# Reading the interface of a minibinder for an HxlR-type protein

The starting design is a 93-residue helical minibinder that sits against an HTH hxlR-type domain-containing protein from Pseudomonadota. All structures and binding effects here are computed; none has been measured.

Target: MPARDAAVKKAPFRDMVPFEKPPAKPARGNKAQRGNWPTNPYAQDCPTRLVLDRIADKWTVLLLILLSRRPWRFNELRREIGGLTQKMASQTLKGLERDGLVKRKVTPTVPVTVEYSITPLGRTLSDTVDGLRIWAEQHMGDVAKAQSQYDRTKAQTV

Starting design: MSKRTKEIKKKLKSPLKVLVEVAKSDGDDDEKDRIIRYVKKRLKKILKEIPKSGDGDKELRKLARAILALLEDYDILTKDEFIDVIRIAEDQL

Here is the predicted structure of the unmutated complex.
Amino acid sequence: MPARDAAVKKAPFRDMVPFEKPPAKPARGNKAQRGNWPTNPYAQDCPTRLVLDRIADKWTVLLLILLSRRPWRFNELRREIGGLTQKMASQTLKGLERDGLVKRKVTPTVPVTVEYSITPLGRTLSDTVDGLRIWAEQHMGDVAKAQSQYDRTKAQTV
Amino acid sequence: MSKRTKEIKKKLKSPLKVLVEVAKSDGDDDEKDRIIRYVKKRLKKILKEIPKSGDGDKELRKLARAILALLEDYDILTKDEFIDVIRIAEDQL
């Protein structure tokens, strides 16, 4: 019970309550940037969904967390993250580079070196999503227990 | 430099030129993959021909292995980056 309260206090996701009131616009002189207001994540076309879709990919979360610790070479990342294929790593890192979350540095030597590092923007996202990793590590016992109970109940219905 | 080492350097030059041409082409991805597999086979054969001892032979084996490693992951490079690496390898021959 105290750990749940502490986790809630430290979980940055809850501090990012998604529904903001639209700012009260001064009636005069301020040009509200309506095109710059992506404030409804429950709308299908809200641009914030693109970021939410990104972090729903476990490879994105794991890569950002590793890259927040230090720069990594491409093949180092693949070896550190079990099950990460070359195709998934390449596709995920290209997306992160496109989003401005990581930087890619190629040293054109023989052998070639491709290194990735986190950007300042990427670090802000990594700090946010690291809480997801922490939650998962702390609660996998409870999740596994619930899964076992569910699977026993469902096996009995058909 | 031994006569064998000079012959092996000559054999390495042609595959590298093929790699530059593949990278420059607007070709079909299937055709590029086929050409890359051919070059891998050629390089593996040349690597077996390089003696395991000898002064210049160690550097040639390193170069051949580095090119083979590049070809396993070539899609993580842009076209220009790939060409730059291959031209640096050519300069070492």
């Amino acid at each position: 019970m105290p750990a749940r309260d502490a986790a809630v206090k430290k979980a940055p996701f809850r501090d990012m309550v998604p529904f903001e009131k639209p700012p009260a616009k001064p009636a005069r002189g301020n040009k509200a940037q309506r095109g710059n207001w992506p404030t409804n994540p429950y709308a299908q076309d809200c641009p914030t969904r693109l970021v939410l879709d990104r972090i729903a990919d476990k490879w994105t979360v794991l890569l950002l967390i590793l890259l927040s610790r230090r720069p990594w070479r491409f093949n180092e990342l693949r070896r550190e993250i079990g099950g990460l294929t070359q195709k998934m790593a390449s596709q995920t890192l290209k997306g992160l580079e496109r989003d401005g979350l990581v930087k890619r540095k190629v040293t054109p030597t023989v052998p070639v070196t491709v290194e990735y590092s986190i950007t300042p923007l990427g670090r802000t996202l990594s700090d946010t999503v690291d809480g997801l990793r922490i939650w998962a590590e702390q609660h996998m016992g409870d999740v596994a227990k619930a899964q076992s109970q569910y699977d026993r109940t469902k096996a009995q219905t058909v | 430099m031994s006569k064998r080492t000079k012959e092996i350097k000559k054999k390495l030059k042609s595959p590298l030129k093929v790699l530059v041409e593949v990278a420059k082409s607007d070709g079909d991805d299937d055709e590029k993959d086929r050409i890359i597999r051919y070059v891998k086979k050629r390089l593996k054969k040349i690597l077996k021909e390089i003696p395991k001892s000898g002064d210049g032979d160690k550097e040639l084996r390193k170069l051949a292995r580095a090119i083979l490693a590049l070809l396993e992951d070539y899609d993580i490079l842009t076209k220009d980056e790939f060409i730059d690496v291959i031209r640096i390898a050519e300069d070492q021959l």

From binder helix 3, A66 rests on target V110 and P111, while D73 and D75 hydrogen-bond to target N75 and Q86, respectively. Binder I76 meets target F74 and V114 and makes a backbone hydrogen bond with target R104. Loop residue L77 lies against target V106 and V112. From helix 4, E81 pairs with target R104, and V85 and I88 cover the target loop around P108.

Each mutant is built on, and compared with, the working design, the best so far.

## 1. E81A and Q92R

Which way do E81A and Q92R together move predicted binding?

Prediction: Sharply downward.

Binder E81 forms a salt bridge with target R104 and leans on target V106, while binder Q92, also in helix 4, only grazes target V110. The mutant cannot be placed reliably on the target. Losing the charge pair is a plausible cause, but the edits are not tested apart.

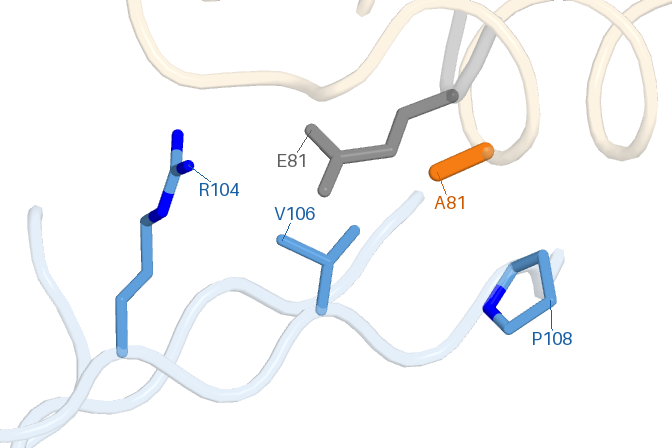
Binder E81A beside target R104, V106 and P108, with the old side chain gray, the new one orange and target residues blue. In every panel, a dashed line is a polar contact in that particular model; only those that persist from model to model count as bonds in the text.

## 2. E81I

Is it true that E81I leaves predicted binding unaffected?

Prediction: No, binding drops steeply.

Isoleucine could in principle suit the nonpolar target V106, but it offers target R104 no charge. No dependable binding position emerges, suggesting that hydrophobic contact cannot replace the salt bridge.

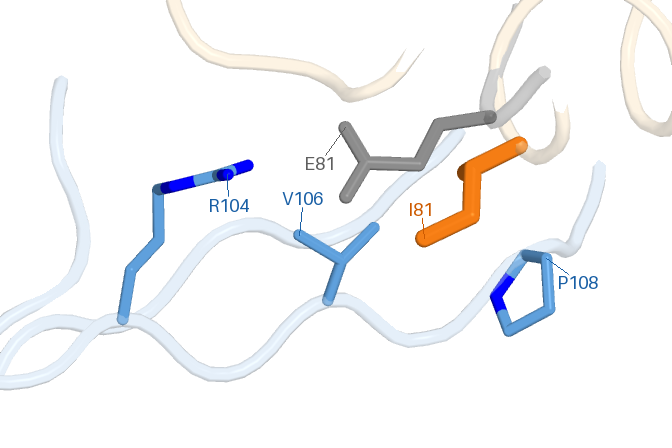
Binder E81I with target R104, V106 and P108.

## 3. E72D

Is the E72D mutant expected to bind worse than the working design?

Prediction: No, it binds better.

In binder helix 3, E72 just brushes target Q86. Aspartate keeps the charge on a shorter side chain and makes no lasting target contact, so the contacts do not explain the gain. E72D joins the working design.

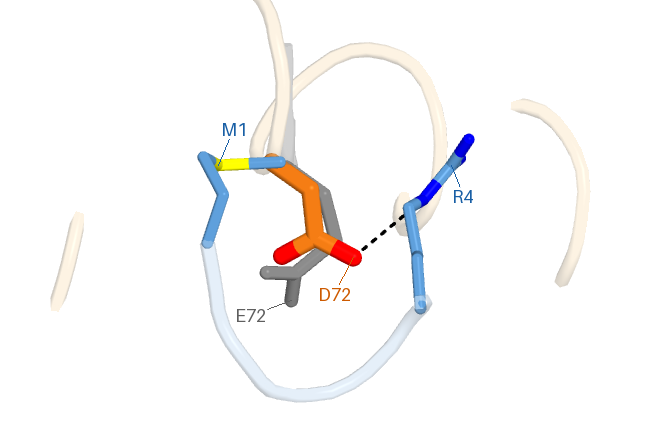
Binder E72D with target M1 and R4.

## 4. E81V

What does E81V do to predicted affinity?

Prediction: It greatly reduces it.

Valine is short, branched and uncharged, so it cannot reproduce glutamate's pairing with target R104. As with isoleucine, the binder's placement becomes uncertain.

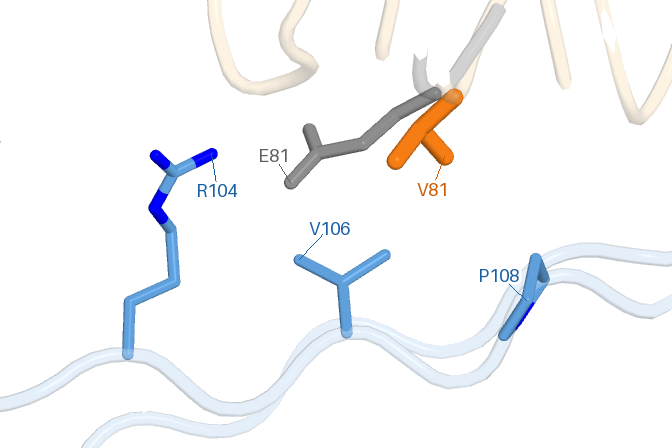
Binder E81V with target R104, V106 and P108.

## 5. L63P

In which direction does L63P shift modelled binding?

Prediction: Downward, by a wide margin.

Binder L63 lightly touches target V110 from helix 3, and proline holds no steady contact. Elsewhere, binder A89 reaches target V110 while binder L77 leaves target V106. Proline lacks the backbone NH that a helix uses for hydrogen bonding, so it may distort helix 3 and shift the interface.

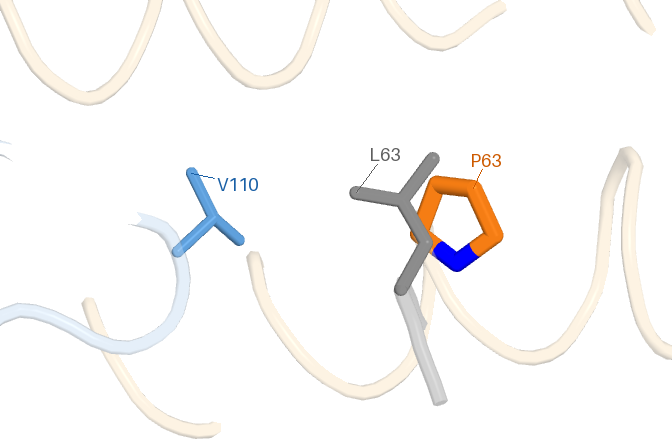
Binder L63P with target V110.

## 6. L63F and L70F

Would L63F with L70F leave computed binding as it is?

Prediction: No, binding falls a long way.

These helix 3 leucines skim target V110 and V112, respectively. Both phenylalanines make fuller contact with those valines, but binder I88 loses target V110. The rings may crowd the binder's own helices, though neither can be blamed individually. More contact need not make a better design.

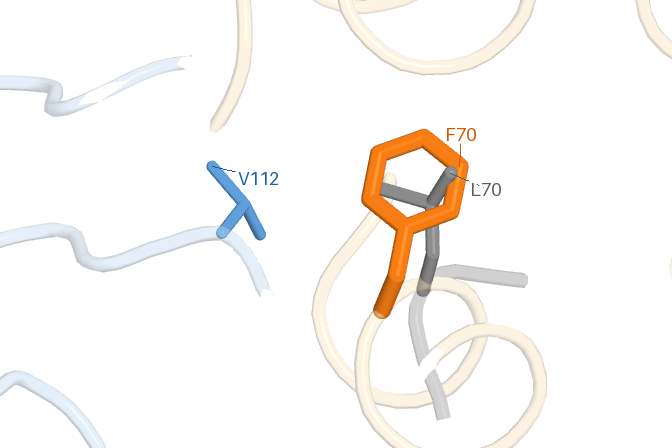
Binder L70F with target V112.

## 7. D72Q and E81K

Does the mutant carrying D72Q and E81K fare worse than the working design?

Prediction: Yes, it binds far worse.

Binder D72 has no steady target partner, whereas lysine at 81 puts a positive charge where glutamate paired with the positive target R104. No trustworthy arrangement of the complex results. Repulsion is a likely contributor, although the share of D72Q is unknown.

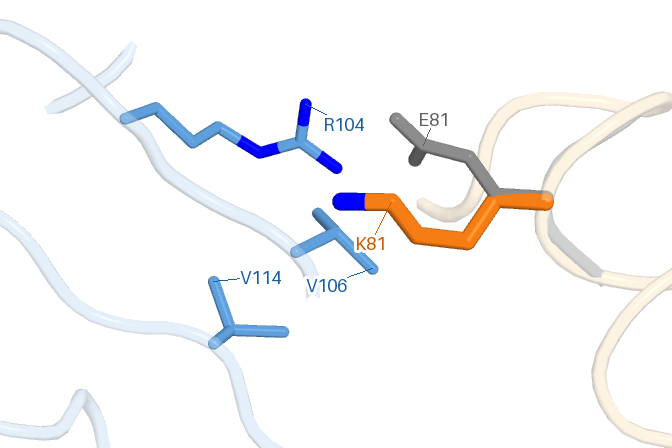
Binder E81K, laid onto the earlier design's pose, with target R104, V106 and V114.

## 8. D84E and I88L

How do D84E and I88L affect expected affinity?

Prediction: They raise it.

Both sit in binder helix 4. D84 has no consistent target contact, but the longer glutamate reaches target P108. Leucine at 88 keeps P108 and gives up target V110, and binder D75 gains a hydrogen bond to target S90. A closer fit around the proline ring may help, though neither edit can take sole credit. Both are carried forward.

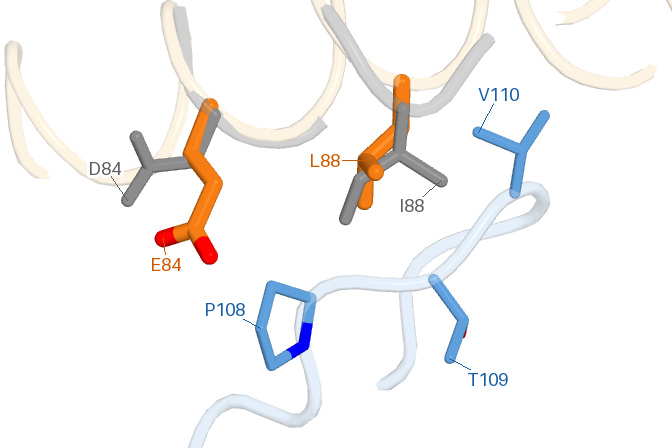
Binder I88L and D84E with target P108, T109 and V110.

## 9. A66I

Does A66I send predicted binding up, down or neither?

Prediction: Far down.

Isoleucine touches target V110 and P111, just as alanine does. Farther along helix 3, however, binder D73 loses target F74 and Q86, and binder D75 loses its bond to target S90. The bulkier side chain may act as a wedge, tilting the helix away from those partners.

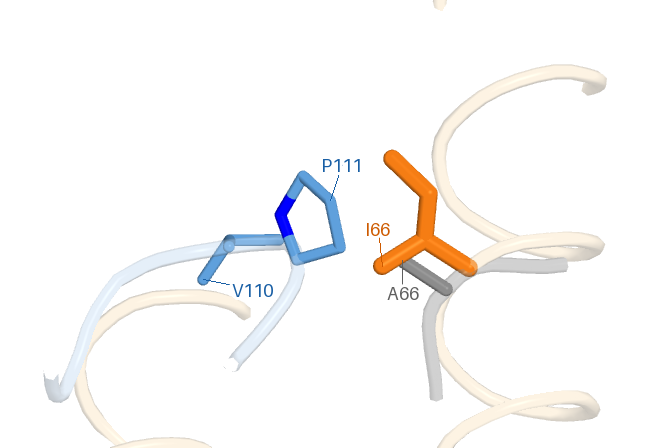
Binder A66I with target V110 and P111.

## 10. Q92F

Is modelled binding indifferent to Q92F?

Prediction: No, binding drops.

Binder Q92 makes glancing contact with target V110. Phenylalanine might suit a valine, yet it finds no stable target contact, and binder D73 loses its hydrogen bond to target Q86. The contacts do not show how that distant change arises.

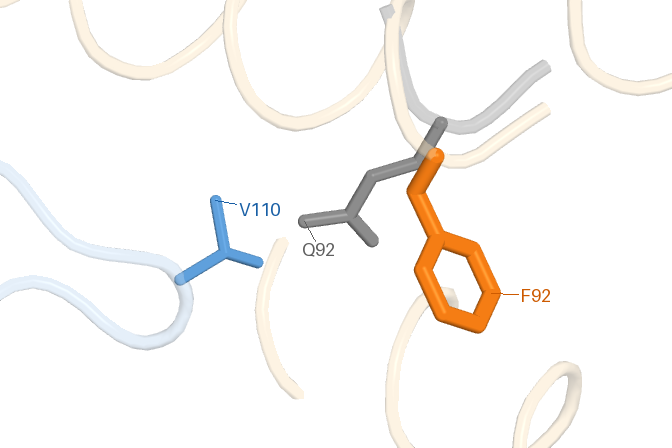
Binder Q92F with target V110.

## 11. I76W

Is I76W predicted to be a poorer binder than the working design?

Prediction: Yes, much poorer.

At the end of binder helix 3, I76 nestles among target F74, S90 and V114, with a backbone hydrogen bond to target R104. With tryptophan, the binder has no convincing seat on the target. The double ring is probably too large for this space.

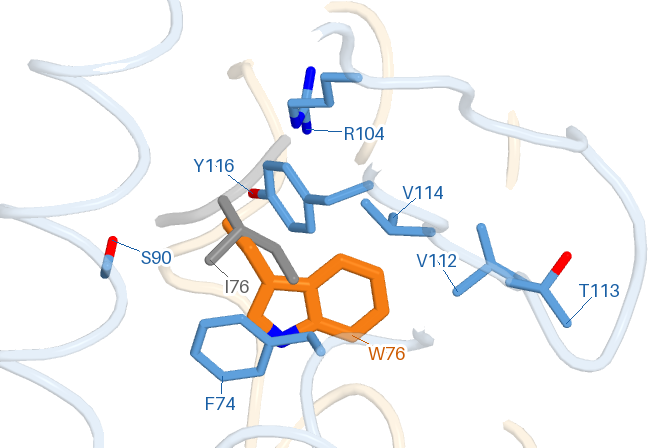
Binder I76W with target F74, S90, R104, V112, T113, V114 and Y116.

## 12. E81N

What happens to computed affinity with E81N?

Prediction: It falls sharply.

Asparagine can hydrogen-bond, but it is neutral and shorter than glutamate. The binding position again becomes uncertain, so polarity alone seems insufficient opposite target R104.

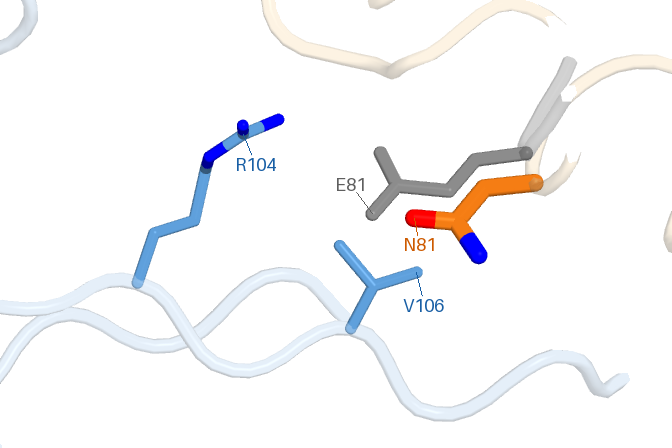
Binder E81N with target R104 and V106.

## 13. E81W

Which direction does predicted binding take with E81W?

Prediction: Steeply downward.

An aromatic ring can stack against arginine, yet tryptophan yields no reliable placement beside target R104 and V106. Small, large and polar replacements all fare badly, which points to the missing negative charge as the shared problem.

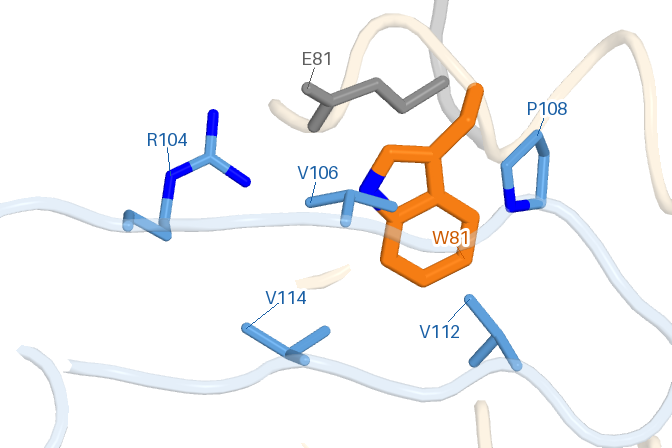
Binder E81W, laid onto the earlier design's pose, with target R104, V106, P108, V112 and V114.

## 14. D73N

Is it true that D73N makes no difference to expected binding?

Prediction: No, binding rises.

In helix 3, binder D73 lies against target F74 and hydrogen-bonds to target N75 and Q86. Asparagine keeps all these contacts, so they alone do not explain the gain. A neutral amide may cost less to shield from water among these uncharged partners. D73N enters the working design.

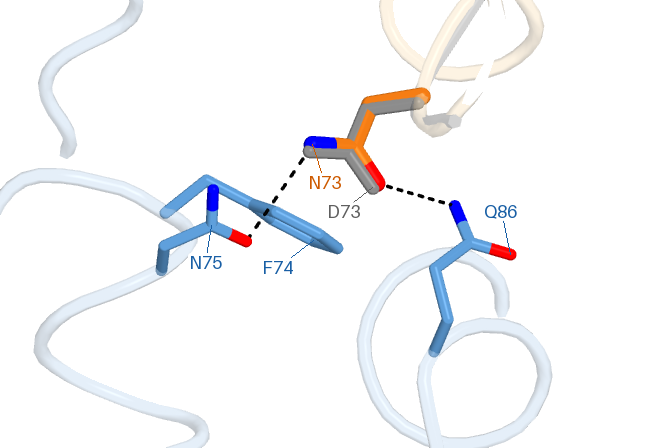
Binder D73N with target F74, N75 and Q86.

## 15. L70A and E81A

Do L70A and E81A together give a worse modelled binder than the working design?

Prediction: Yes, far worse.

The alanines replace a leucine that grazes target V112 and the glutamate paired with target R104, and the complex no longer settles clearly. This fits the other edits at binder position 81 and leaves the effect of L70A unresolved.

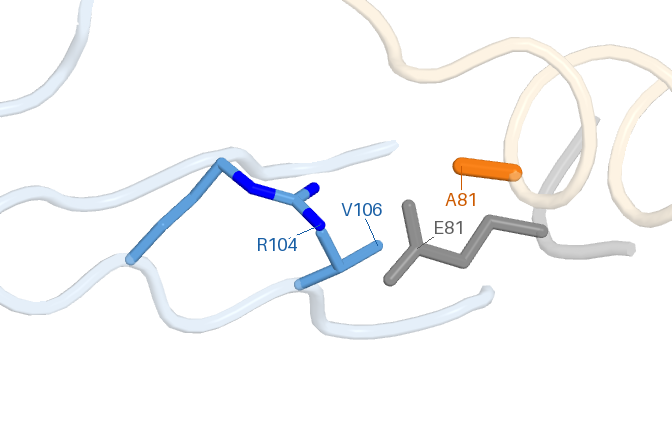
Binder E81A, laid onto the earlier design's pose, with target R104 and V106.

## 16. T78N

What does T78N do to modelled affinity?

Prediction: It leaves it about the same.

Binder T78, in the loop between helices 3 and 4, makes only marginal contact with target R104, as does asparagine. This peripheral spot appears to accept either small polar side chain. The working design keeps threonine.

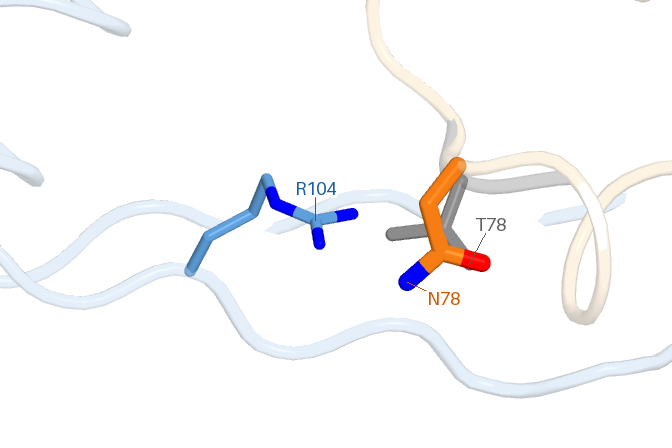
Binder T78N with target R104.

## What this target wants

The best design carries E72D, D73N, D84E and I88L. It is predicted to bind far better than the start, with a confidently modelled interface.

Final design: MSKRTKEIKKKLKSPLKVLVEVAKSDGDDDEKDRIIRYVKKRLKKILKEIPKSGDGDKELRKLARAILALLDNYDILTKDEFIEVIRLAEDQL

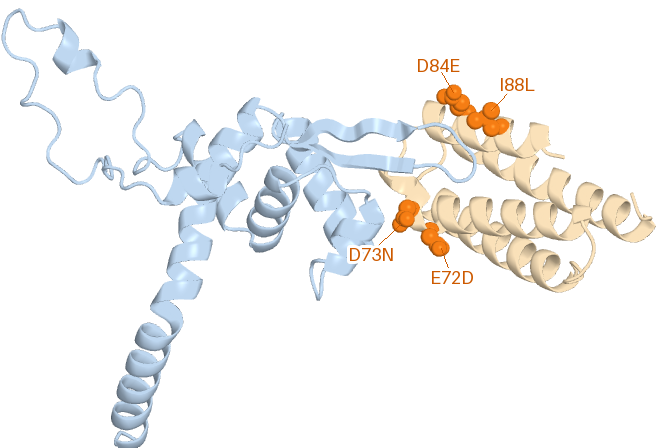
The final complex, with the target pale blue, the binder pale orange and side chains that differ from the start as orange spheres.

The predictions favor glutamate at binder 81, opposite target R104, and a compact hydrophobic residue such as isoleucine at 76, against target F74 and V114. They favor small alanine at 66 beside target V110 and P111. Binder L77 covers target V106, while E84, V85 and L88 gather around target P108.

On the polar side, the preferred design has neutral N73 facing target N75 and Q86, and D75 bonding to target Q86, S90 and, through a backbone hydrogen bond, K94. Aspartate is favored over glutamate at binder 72, for reasons that remain unclear.

The predictions argue against removing the negative charge at binder 81, adding bulk at 66 or 76, putting proline at 63, and using phenylalanine at 92 or at 63 and 70 together.